Fitting a nanobody to a strand edge and its neighbouring helix

A protein surface that mixes oily side chains, exposed backbone and charges poses a threefold problem. A binder has to cover the hydrocarbon, line up with the backbone hydrogen-bonding groups, and accommodate charged residues that are already comfortable in water. The site considered here, on a bacterial polymerase beta nucleotidyltransferase domain-containing protein, has all three features, and the binder is a nanobody. Every structure and every change in binding described below comes from computation, and none has been measured.

The target sequence is: MGGIVDLDKQLLEKIVNLILSHKKPEKVVLFGSRAEGSSKKTSDIDIAVFAKDWTSRDFNIVKNCLEEEIATPLKFDVVNFYGLTKESLKTNILKKGRVIYEA

The starting nanobody is: EVQLVESGGGVVQPGRSLRLSCAASGFFLFLFAMHWVRQAPGKGLEWIGNIDRFGTTDYNPSLKSLVTISRDDSTNTLYLQMNSLRAEDTAIYYCARTGYLGTSIEDIDYWGKGTLVTVSS

Predicted starting complex, target first:
């Protein structure tokens, strides 16, 4: 009943390409309502980046690039997976997330 | 978590056709290159073909006229259509994923569990 793909295919491809144009992570995971098939058209785009060698500057650059280069009114939430302390959020990303890039 | 689950195998008569399915979860199929690979009893792995993230297919030349790979992005499912089956097509059939930009069997990072196809009268 819920949708398997909750975002436009071209949008997901552009997200991945923009992240990789900056720096290669280990893995990128779409999480939250869009990964779970419960999103609305206005829902944020929640992205977890698995990258032990990224600094907070790297995450800021990627967030800004996504918001500037992608023609969408939607907001991006870009999280540092290895910097998360909330176990419930980590579990949600790992169990319910959808991988969009993996090295 | 990433999972690949093949289905549609079984016993079929020679000359018949069979379509195998591969249900993918934990990732979006259309963002990766996907492969079909088979292993006949007592033999090594034989690459059947792939479909890249743009939908372009490439096939083992010895099988090209007998097989078709396709995918349904809305159901996140990969397919292998096989025609004119022969006894030598008896094998375990696997779907497999490569990592980003990977296009060859050496770049496979996840394998399905396999589905057995037996071609027998």
């Amino acid at each position: 009943m819920g949708g398997i793909v909750d975002l436009d295919k071209q949008l997901l491809e552009k997200i991945v390409n923009l992240i990789l144009s900056h720096k290669k992570p280990e893995k990128v995971v779409l999480f939250g309502s869009r990964a779970e098939g419960s999103s609305k058209k206005t829902s944020d785009i929640d992205i977890a980046v698995f990258a032990k060698d990224w600094t907070s500057r790297d995450f800021n650059i990627v967030k800004n690039c996504l918001e500037e280069e992608i023609a969408t009114p939607l907001k991006f939430d870009v999280v540092n997976f290895y910097g998360l302390t909330k176990e419930s959020l980590k579990t949600n990303i790992l169990k319910k997330g959808r991988v969009i890039y993996e090295a | 978590e990433v999972q690949l689950v093949e289905s549609g195998g079984g016993v079929v008569q020679p000359g018949r056709s069979l379509r195998l399915s591969c249900a993918a979860s934990g990732f979006f199929l259309f963002l990766f290159a996907m492969h079909w690979v088979r292993q006949a009893p007592g033999k090594g792995l034989e690459w059947i073909g792939n479909i890249d993230r743009f939908g372009t297919t490439d096939y083992n030349p010895s099988l090209k006229s007998l097989v078709t790979i396709s995918r349904d992005d809305s159901t996140n499912t990969l397919y292998l259509q096989m025609n004119s089956l022969r006894a030598e097509d008896t094998a375990i059939y696997y779907c497999a994923r490569t990592g980003y930009l990977g296009t060859s069997i050496e770049d496979i990072d996840y394998w399905g569990k396999g589905t057995l196809v037996t071609v027998s009268s």

Residues are numbered sequentially along each chain, without an antibody numbering scheme. In the starting model, G26 and F28 of the binder's CDR1 loop form backbone hydrogen bonds with target strand residue V99, while the loop's hydrophobic side chains spread over that strand and the adjacent helix. From CDR3, Y100 lies against the helix and R97 pairs with target E102. Each mutant is compared with its parent, the best design so far, and its substitutions are kept only if it does better.

The first mutant carries F32Y, and the modelled interaction gets much weaker. In the parent, this CDR1 phenylalanine rests on target I100 and Y101, whereas the mutant cannot be placed reliably on the target. Tyrosine adds only a hydroxyl, which suggests that the ring's tip has too little room for it or no partner to replace the water it would shed.

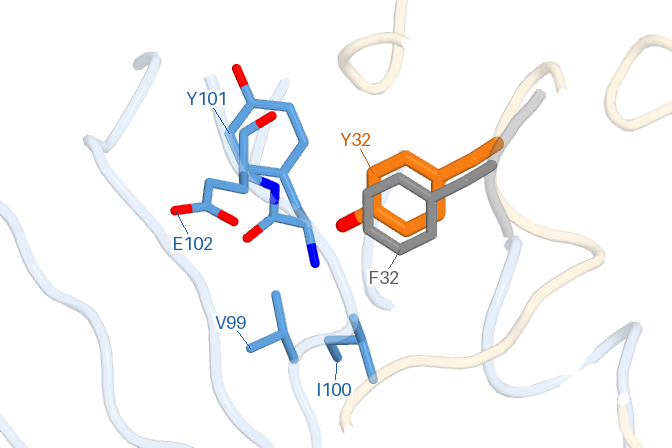
Binder F32Y is shown near target I100 and Y101, with the old side chain gray, the new one orange and target residues blue, as in all close-ups. These views use one predicted model apiece and draw its polar contacts as dashes; only those that persist from model to model count as bonds in the text.

Combining F32M with Y100I gives a mutant that underperforms badly in silico. Besides the F32 contacts, the parent has binder Y100 touching target V16, L20 and Y101, hydrogen bonding to N17 and pairing its backbone with E102. No dependable complex emerges after the change. Replacing flat rings with a flexible chain and a short branched one plausibly loosens the packing, though the two effects cannot be separated.

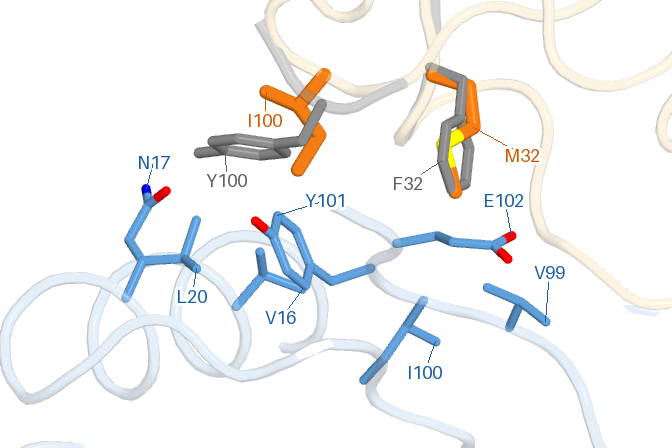
Binder Y100I and F32M appear with target V16, N17, L20, I100 and Y101.

With F27I, predicted binding falls steeply. Binder F27 leans on target V99 and makes a hydrogen bond involving backbone to target R98; with isoleucine, the binding arrangement becomes uncertain. Both residues are hydrophobic, so shape probably matters here. Isoleucine branches next to the main chain and cannot reproduce the reach of a phenyl ring.

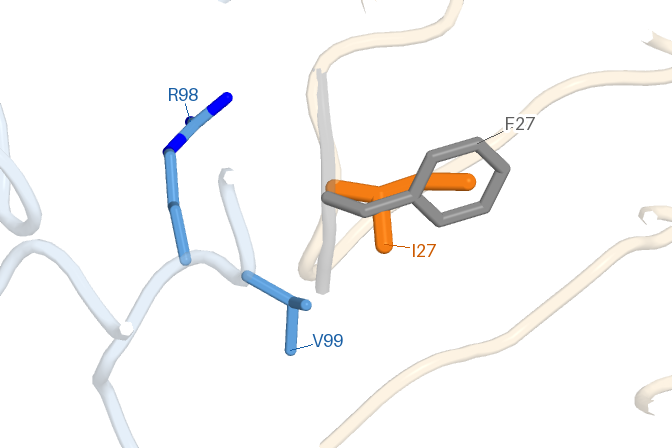
Binder F27I is drawn beside target R98 and V99.

The pair F30Y and F32Y leaves the modelled interaction far weaker. In the parent, binder F30 lies against target helix residues K9 and L12, and F32 against the strand. The doubly hydroxylated loop yields no trustworthy placement. Since F32Y alone already causes a large loss, this mutant says little about tyrosine at position 30.

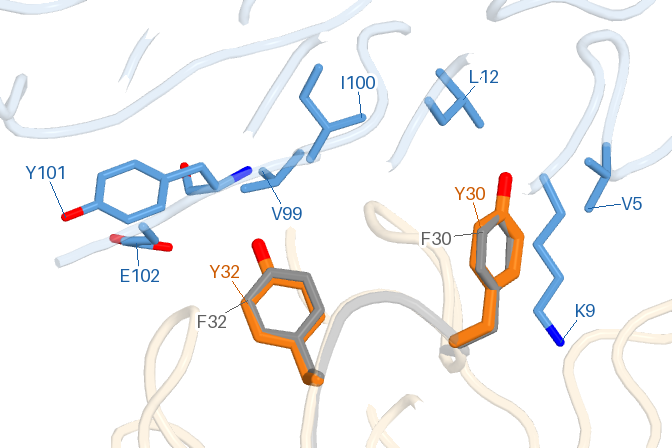
The F30Y and F32Y mutant is laid onto the parent's pose, near target K9, L12, I100 and Y101.

Next comes L31A, which underperforms the parent by a wide margin in silico. Binder L31 spans target E13 on the helix and I100 on the strand, and the alanine version has no well-defined position on the target. A lone methyl group is probably too short to fill the space between those two elements.

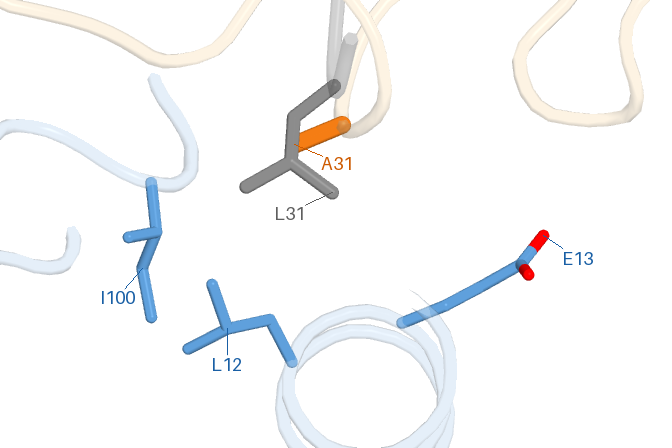
Binder L31A is shown among target L12, E13 and I100.

When F27W is combined with R53K, computed binding drops sharply. The parent's F27 sits on target V99, while R53 in CDR2 only grazes target E13. The mutant's structure is too uncertain to supply new contacts. Lysine preserves the charge at a marginal position, making the bulky tryptophan the likelier cause, although neither substitution is tested alone.

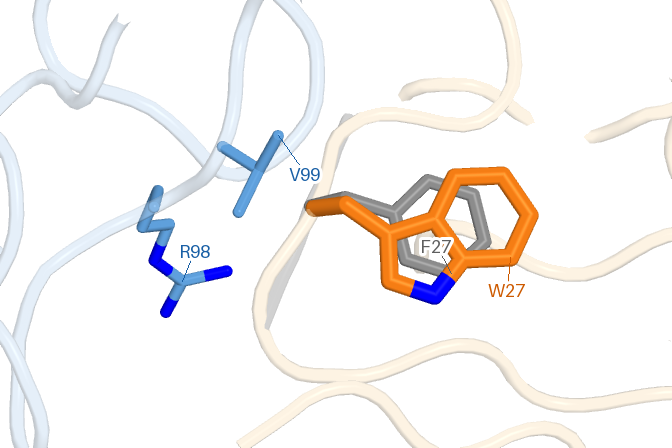
The F27W substitution of the binder appears next to target R98 and V99.

With F54G and D109L together, the modelled interaction gets much stronger. Binder position 54, in CDR2, makes no persistent target contact as either residue. In CDR3, however, D109 holds a negative charge near target E102, and leucine replaces that arrangement with packing against the glutamate. Binder Y110 also begins to touch and hydrogen bond to E102. Relief of charge repulsion is a natural explanation, but an indirect contribution from the glycine cannot be excluded. This mutant becomes the parent.

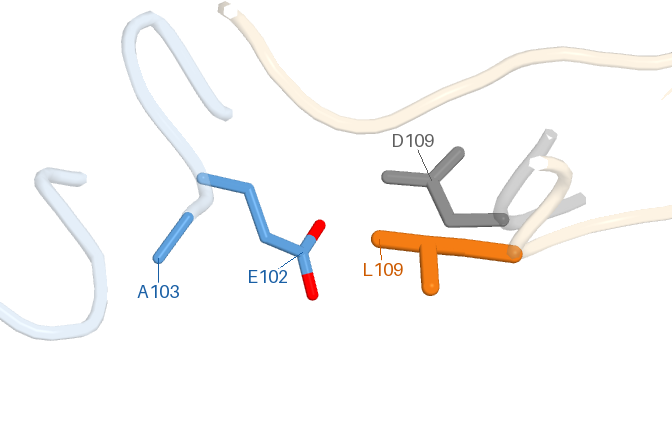
Binder D109L is drawn with target E102 and A103.

On this background, F28I underperforms heavily in silico. Binder F28 contacts target L12, L30, R98 and I100. Isoleucine keeps the others but no longer reaches L30. Elsewhere, binder E1 and F27 lose hydrogen bonds to target K95 and R98, respectively, and binder F30 loses contact with target E13. New hydrogen bonds involving backbone, from binder I28 to target V99 and from binder R53 to target K9, evidently do not compensate. The longer ring may seat the whole loop by reaching deeper into the hydrophobic patch.

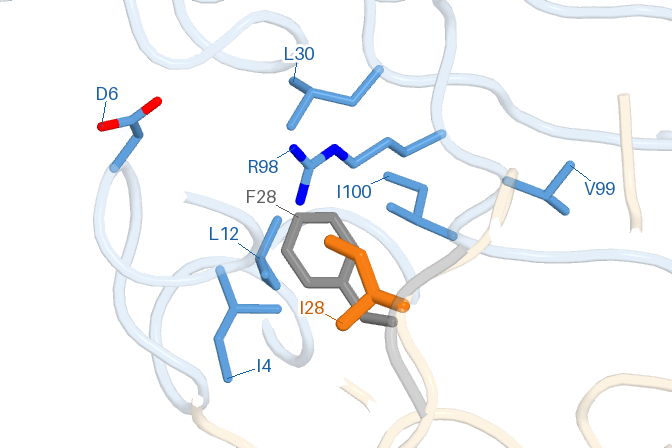
Binder F28I is shown with target L12, L30, R98, V99 and I100.

Introducing F30K and L109Y makes the modelled interaction much weaker. In the parent, binder F30 covers target K9, L12 and E13, and binder L109 touches target E102; the mutant settles into no reliable arrangement. Lysine would bring a positive charge near K9 while giving up ring packing, and tyrosine might crowd E102. Either could account for the loss.

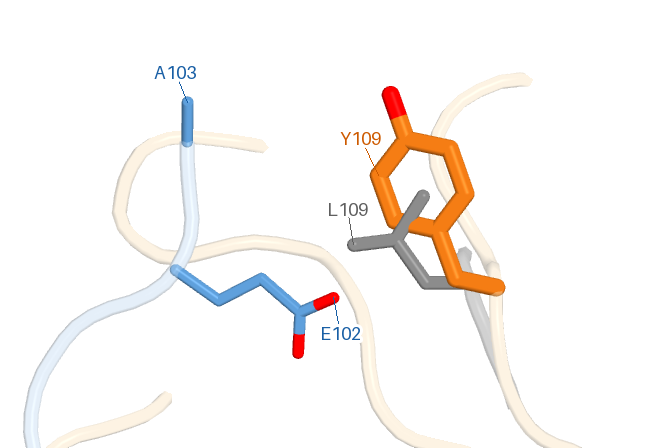
Binder L109Y appears near target E102 and A103, with the mutant superimposed on the parent's pose.

The single substitution G99S outperforms the parent in silico. Glycine at this CDR3 position only brushes target E102 and A103, whereas serine packs against A103. A small side chain seems to fill spare room, and it may also restrain the loop, since serine allows fewer backbone conformations than glycine. S99 is carried forward.

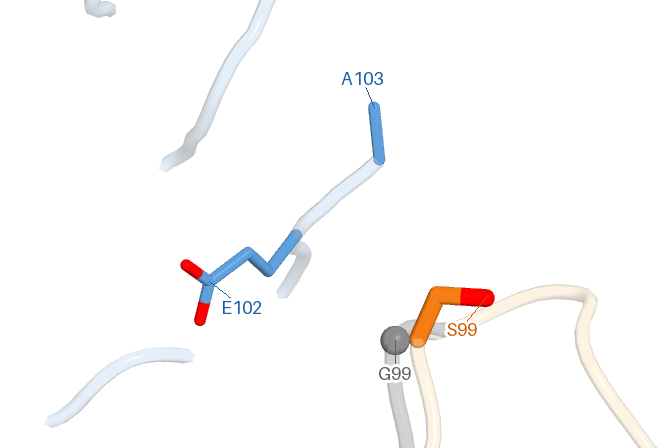
Binder G99S is drawn alongside target E102 and A103.

For G26S with R97M, the predicted interaction is far weaker. The parent's G26 pairs its backbone with target V99, and its R97 forms a salt bridge with target E102. The mutant gives no credible complex to inspect. Methionine cannot supply the positive charge, and serine might disturb a backbone geometry suited to glycine, but their shares of the loss are unknown.

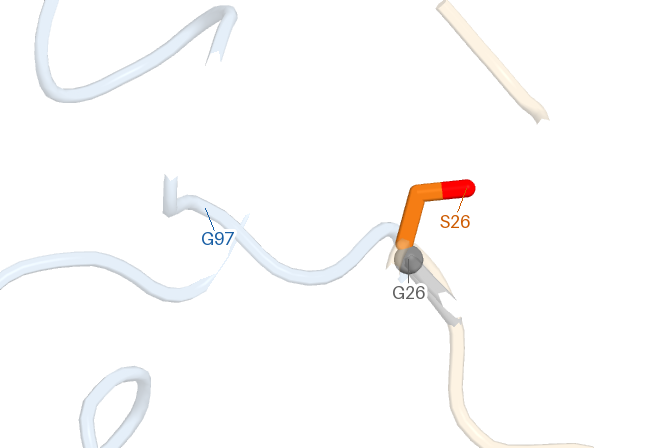
Binder G26S is shown close to target G97.

A mutant bearing F28Q and L31W falls far behind the parent in silico. Binder F28 normally nestles among target L12, L30, R98 and I100, with binder L31 also on I100, and changing both leaves the docking unresolved. Glutamine would put a polar amide in largely oily surroundings, while tryptophan may be too large for the space that leucine occupies.

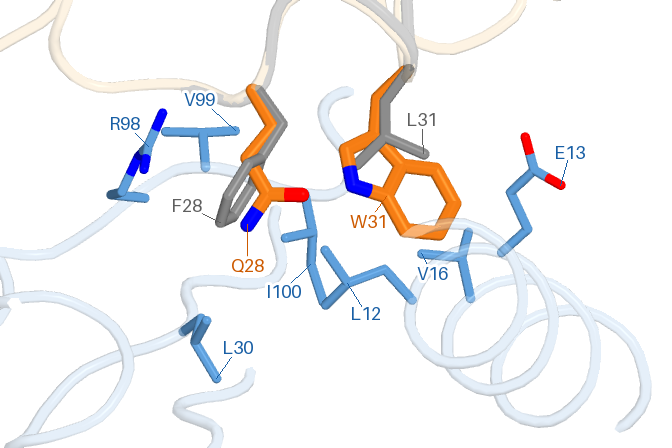
The F28Q and L31W mutant is overlaid on the parent's pose, with target L12, E13, V16, L30, R98 and I100.

Pairing L31I with Y100A greatly weakens the modelled interaction. In the parent, L31 touches target I100, and Y100 covers target V16, L20 and Y101. New contacts cannot be assigned with confidence. Removing the tyrosine ring is the more drastic change and would leave helix surface uncovered, although shifting the branch point at position 31 could also cost something.

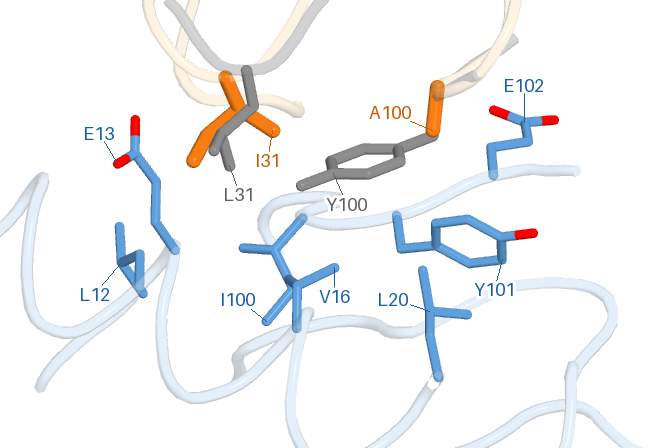
Binder Y100A and L31I appear with target V16, L20, I100 and Y101.

F32Y is now made in the current parent, and it again underperforms severely in silico. As before, binder F32 lies on target I100 and Y101, and the tyrosine version finds no convincing fit. The substitutions acquired in CDR2 and CDR3 apparently do nothing to make this spot accept a hydroxyl.

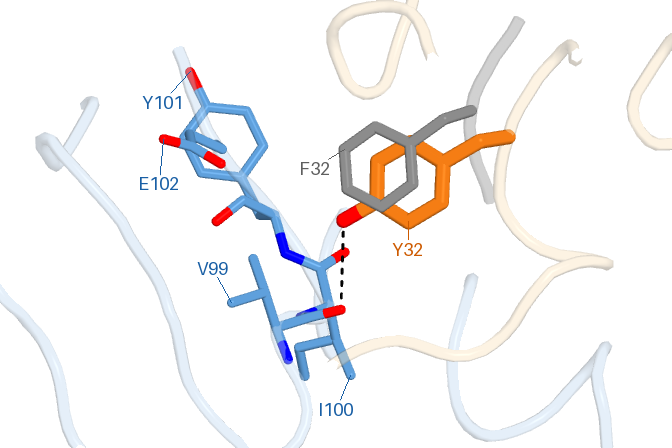
Binder F32Y is drawn against target V99, I100, Y101 and E102.

With F30W and Y110R, the modelled interaction gets far weaker. Binder W30 keeps contact with target K9 and L12 but loses the phenylalanine's contact with E13. Binder R110 trades the tyrosine's packing and hydrogen bond with target E102 for a salt bridge, while also approaching the like charge of target K27. Binder V2 gains contact with target V99, and binder F27 loses its hydrogen bond to target R98. Disturbed CDR1 packing, repulsion or both may outweigh the new ion pair, so a charge is best judged against all its neighbours.

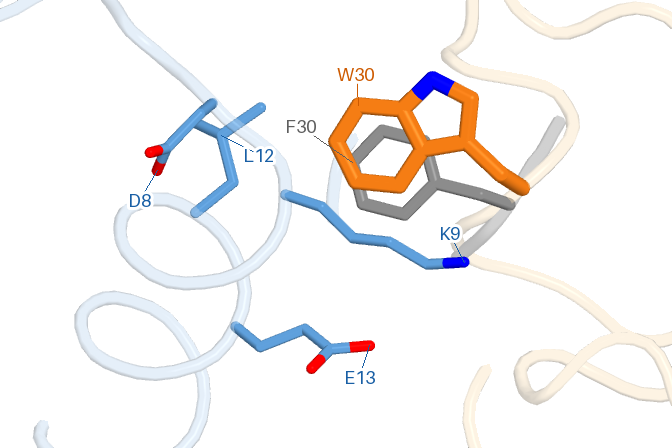
Binder F30W is shown by target D8, K9, L12 and E13.

The combination of L101D and Y110A makes the modelled interaction stronger. Binder L101 in CDR3 hardly reaches target K24, but aspartate forms a salt bridge with that loop lysine. Alanine at binder position 110 gives up the contacts with target E102, and binder D73 stops packing on target K9. The new charge pair plausibly outweighs these losses, though neither substitution is isolated. Both pass into the parent.

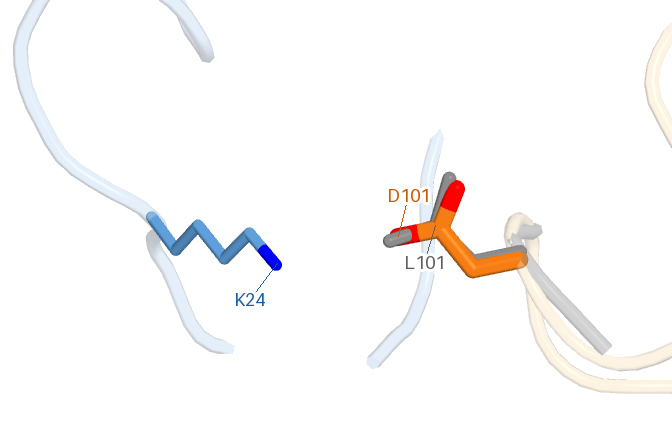
Binder L101D is drawn with target K24.

Substituting F28K and Y100N produces a large drop in predicted binding. The parent's two rings cover separate hydrophobic patches, F28 around target L12 and L30, and Y100 around target V16 and L20. With both gone, no clear binding mode remains. Charged and polar groups are costly to remove from water, and these patches probably offer little in return.

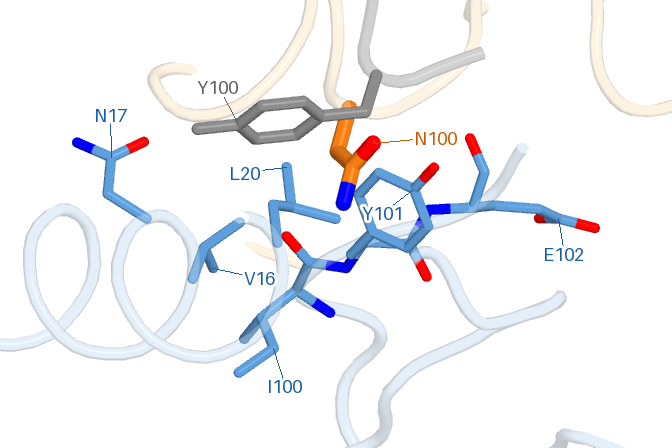
Binder Y100N is shown near target V16, N17, L20 and Y101, with the mutant placed on the parent's pose.

R97H, made alone, strongly underperforms in silico. Binder R97 forms a salt bridge with target E102, while histidine keeps no consistent contact with the target. Histidine is shorter and mostly uncharged at neutral pH, so the result suggests that this position needs both reach and positive charge. That reading also fits the earlier mutant containing R97M.

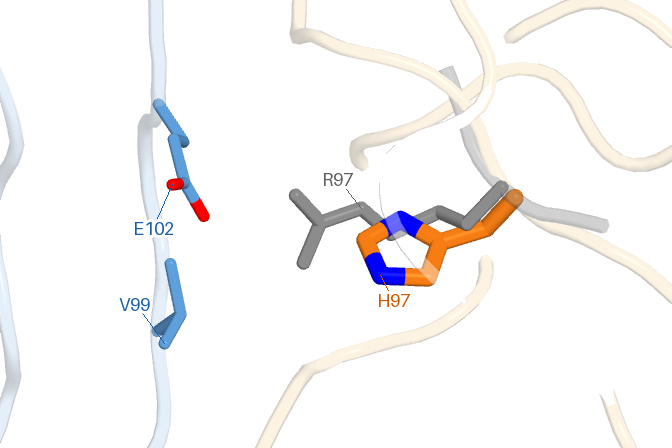
Binder R97H appears with target V99 and E102.

The best design of the series carries F54G, G99S, L101D, D109L and Y110A. It far outperforms the starting nanobody in silico, and its interface is predicted with confidence.

Its sequence is: EVQLVESGGGVVQPGRSLRLSCAASGFFLFLFAMHWVRQAPGKGLEWIGNIDRGGTTDYNPSLKSLVTISRDDSTNTLYLQMNSLRAEDTAIYYCARTSYDGTSIEDILAWGKGTLVTVSS

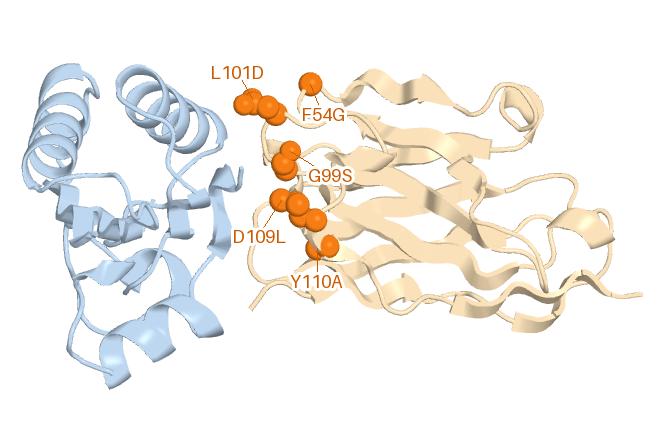
The whole final complex is shown with the target pale blue, the binder pale orange and the side chains that differ from the start as orange spheres.

Against this target, the predictions favor a hydrophobic CDR1 with closely fitted shapes. Binder G26 pairs with the backbone of target V99, phenylalanines at 27, 28 and 32 cover the strand and nearby hydrophobic residues, and L31 rests on target I100. Single substitutions argue against isoleucine at 27 or 28, alanine at 31 and tyrosine at 32. Binder F30 and Y100 lay their rings on the helix and also seem worth keeping, although the evidence for them, as for G26, comes only from paired substitutions.

In CDR3, the predictions favor matching the target's charges: arginine at binder position 97 for target E102, neutral leucine in place of an acid at 109, and aspartate at 101 for target K24, with the latter two preferences inferred from double mutants. A small serine at binder position 99 adds contact with target A103, while the ring at 110 appears dispensable, at least alongside D101. The changes to avoid are those that shrink the hydrophobic anchors or make them polar, add bulk to CDR1, or place like charges next to each other.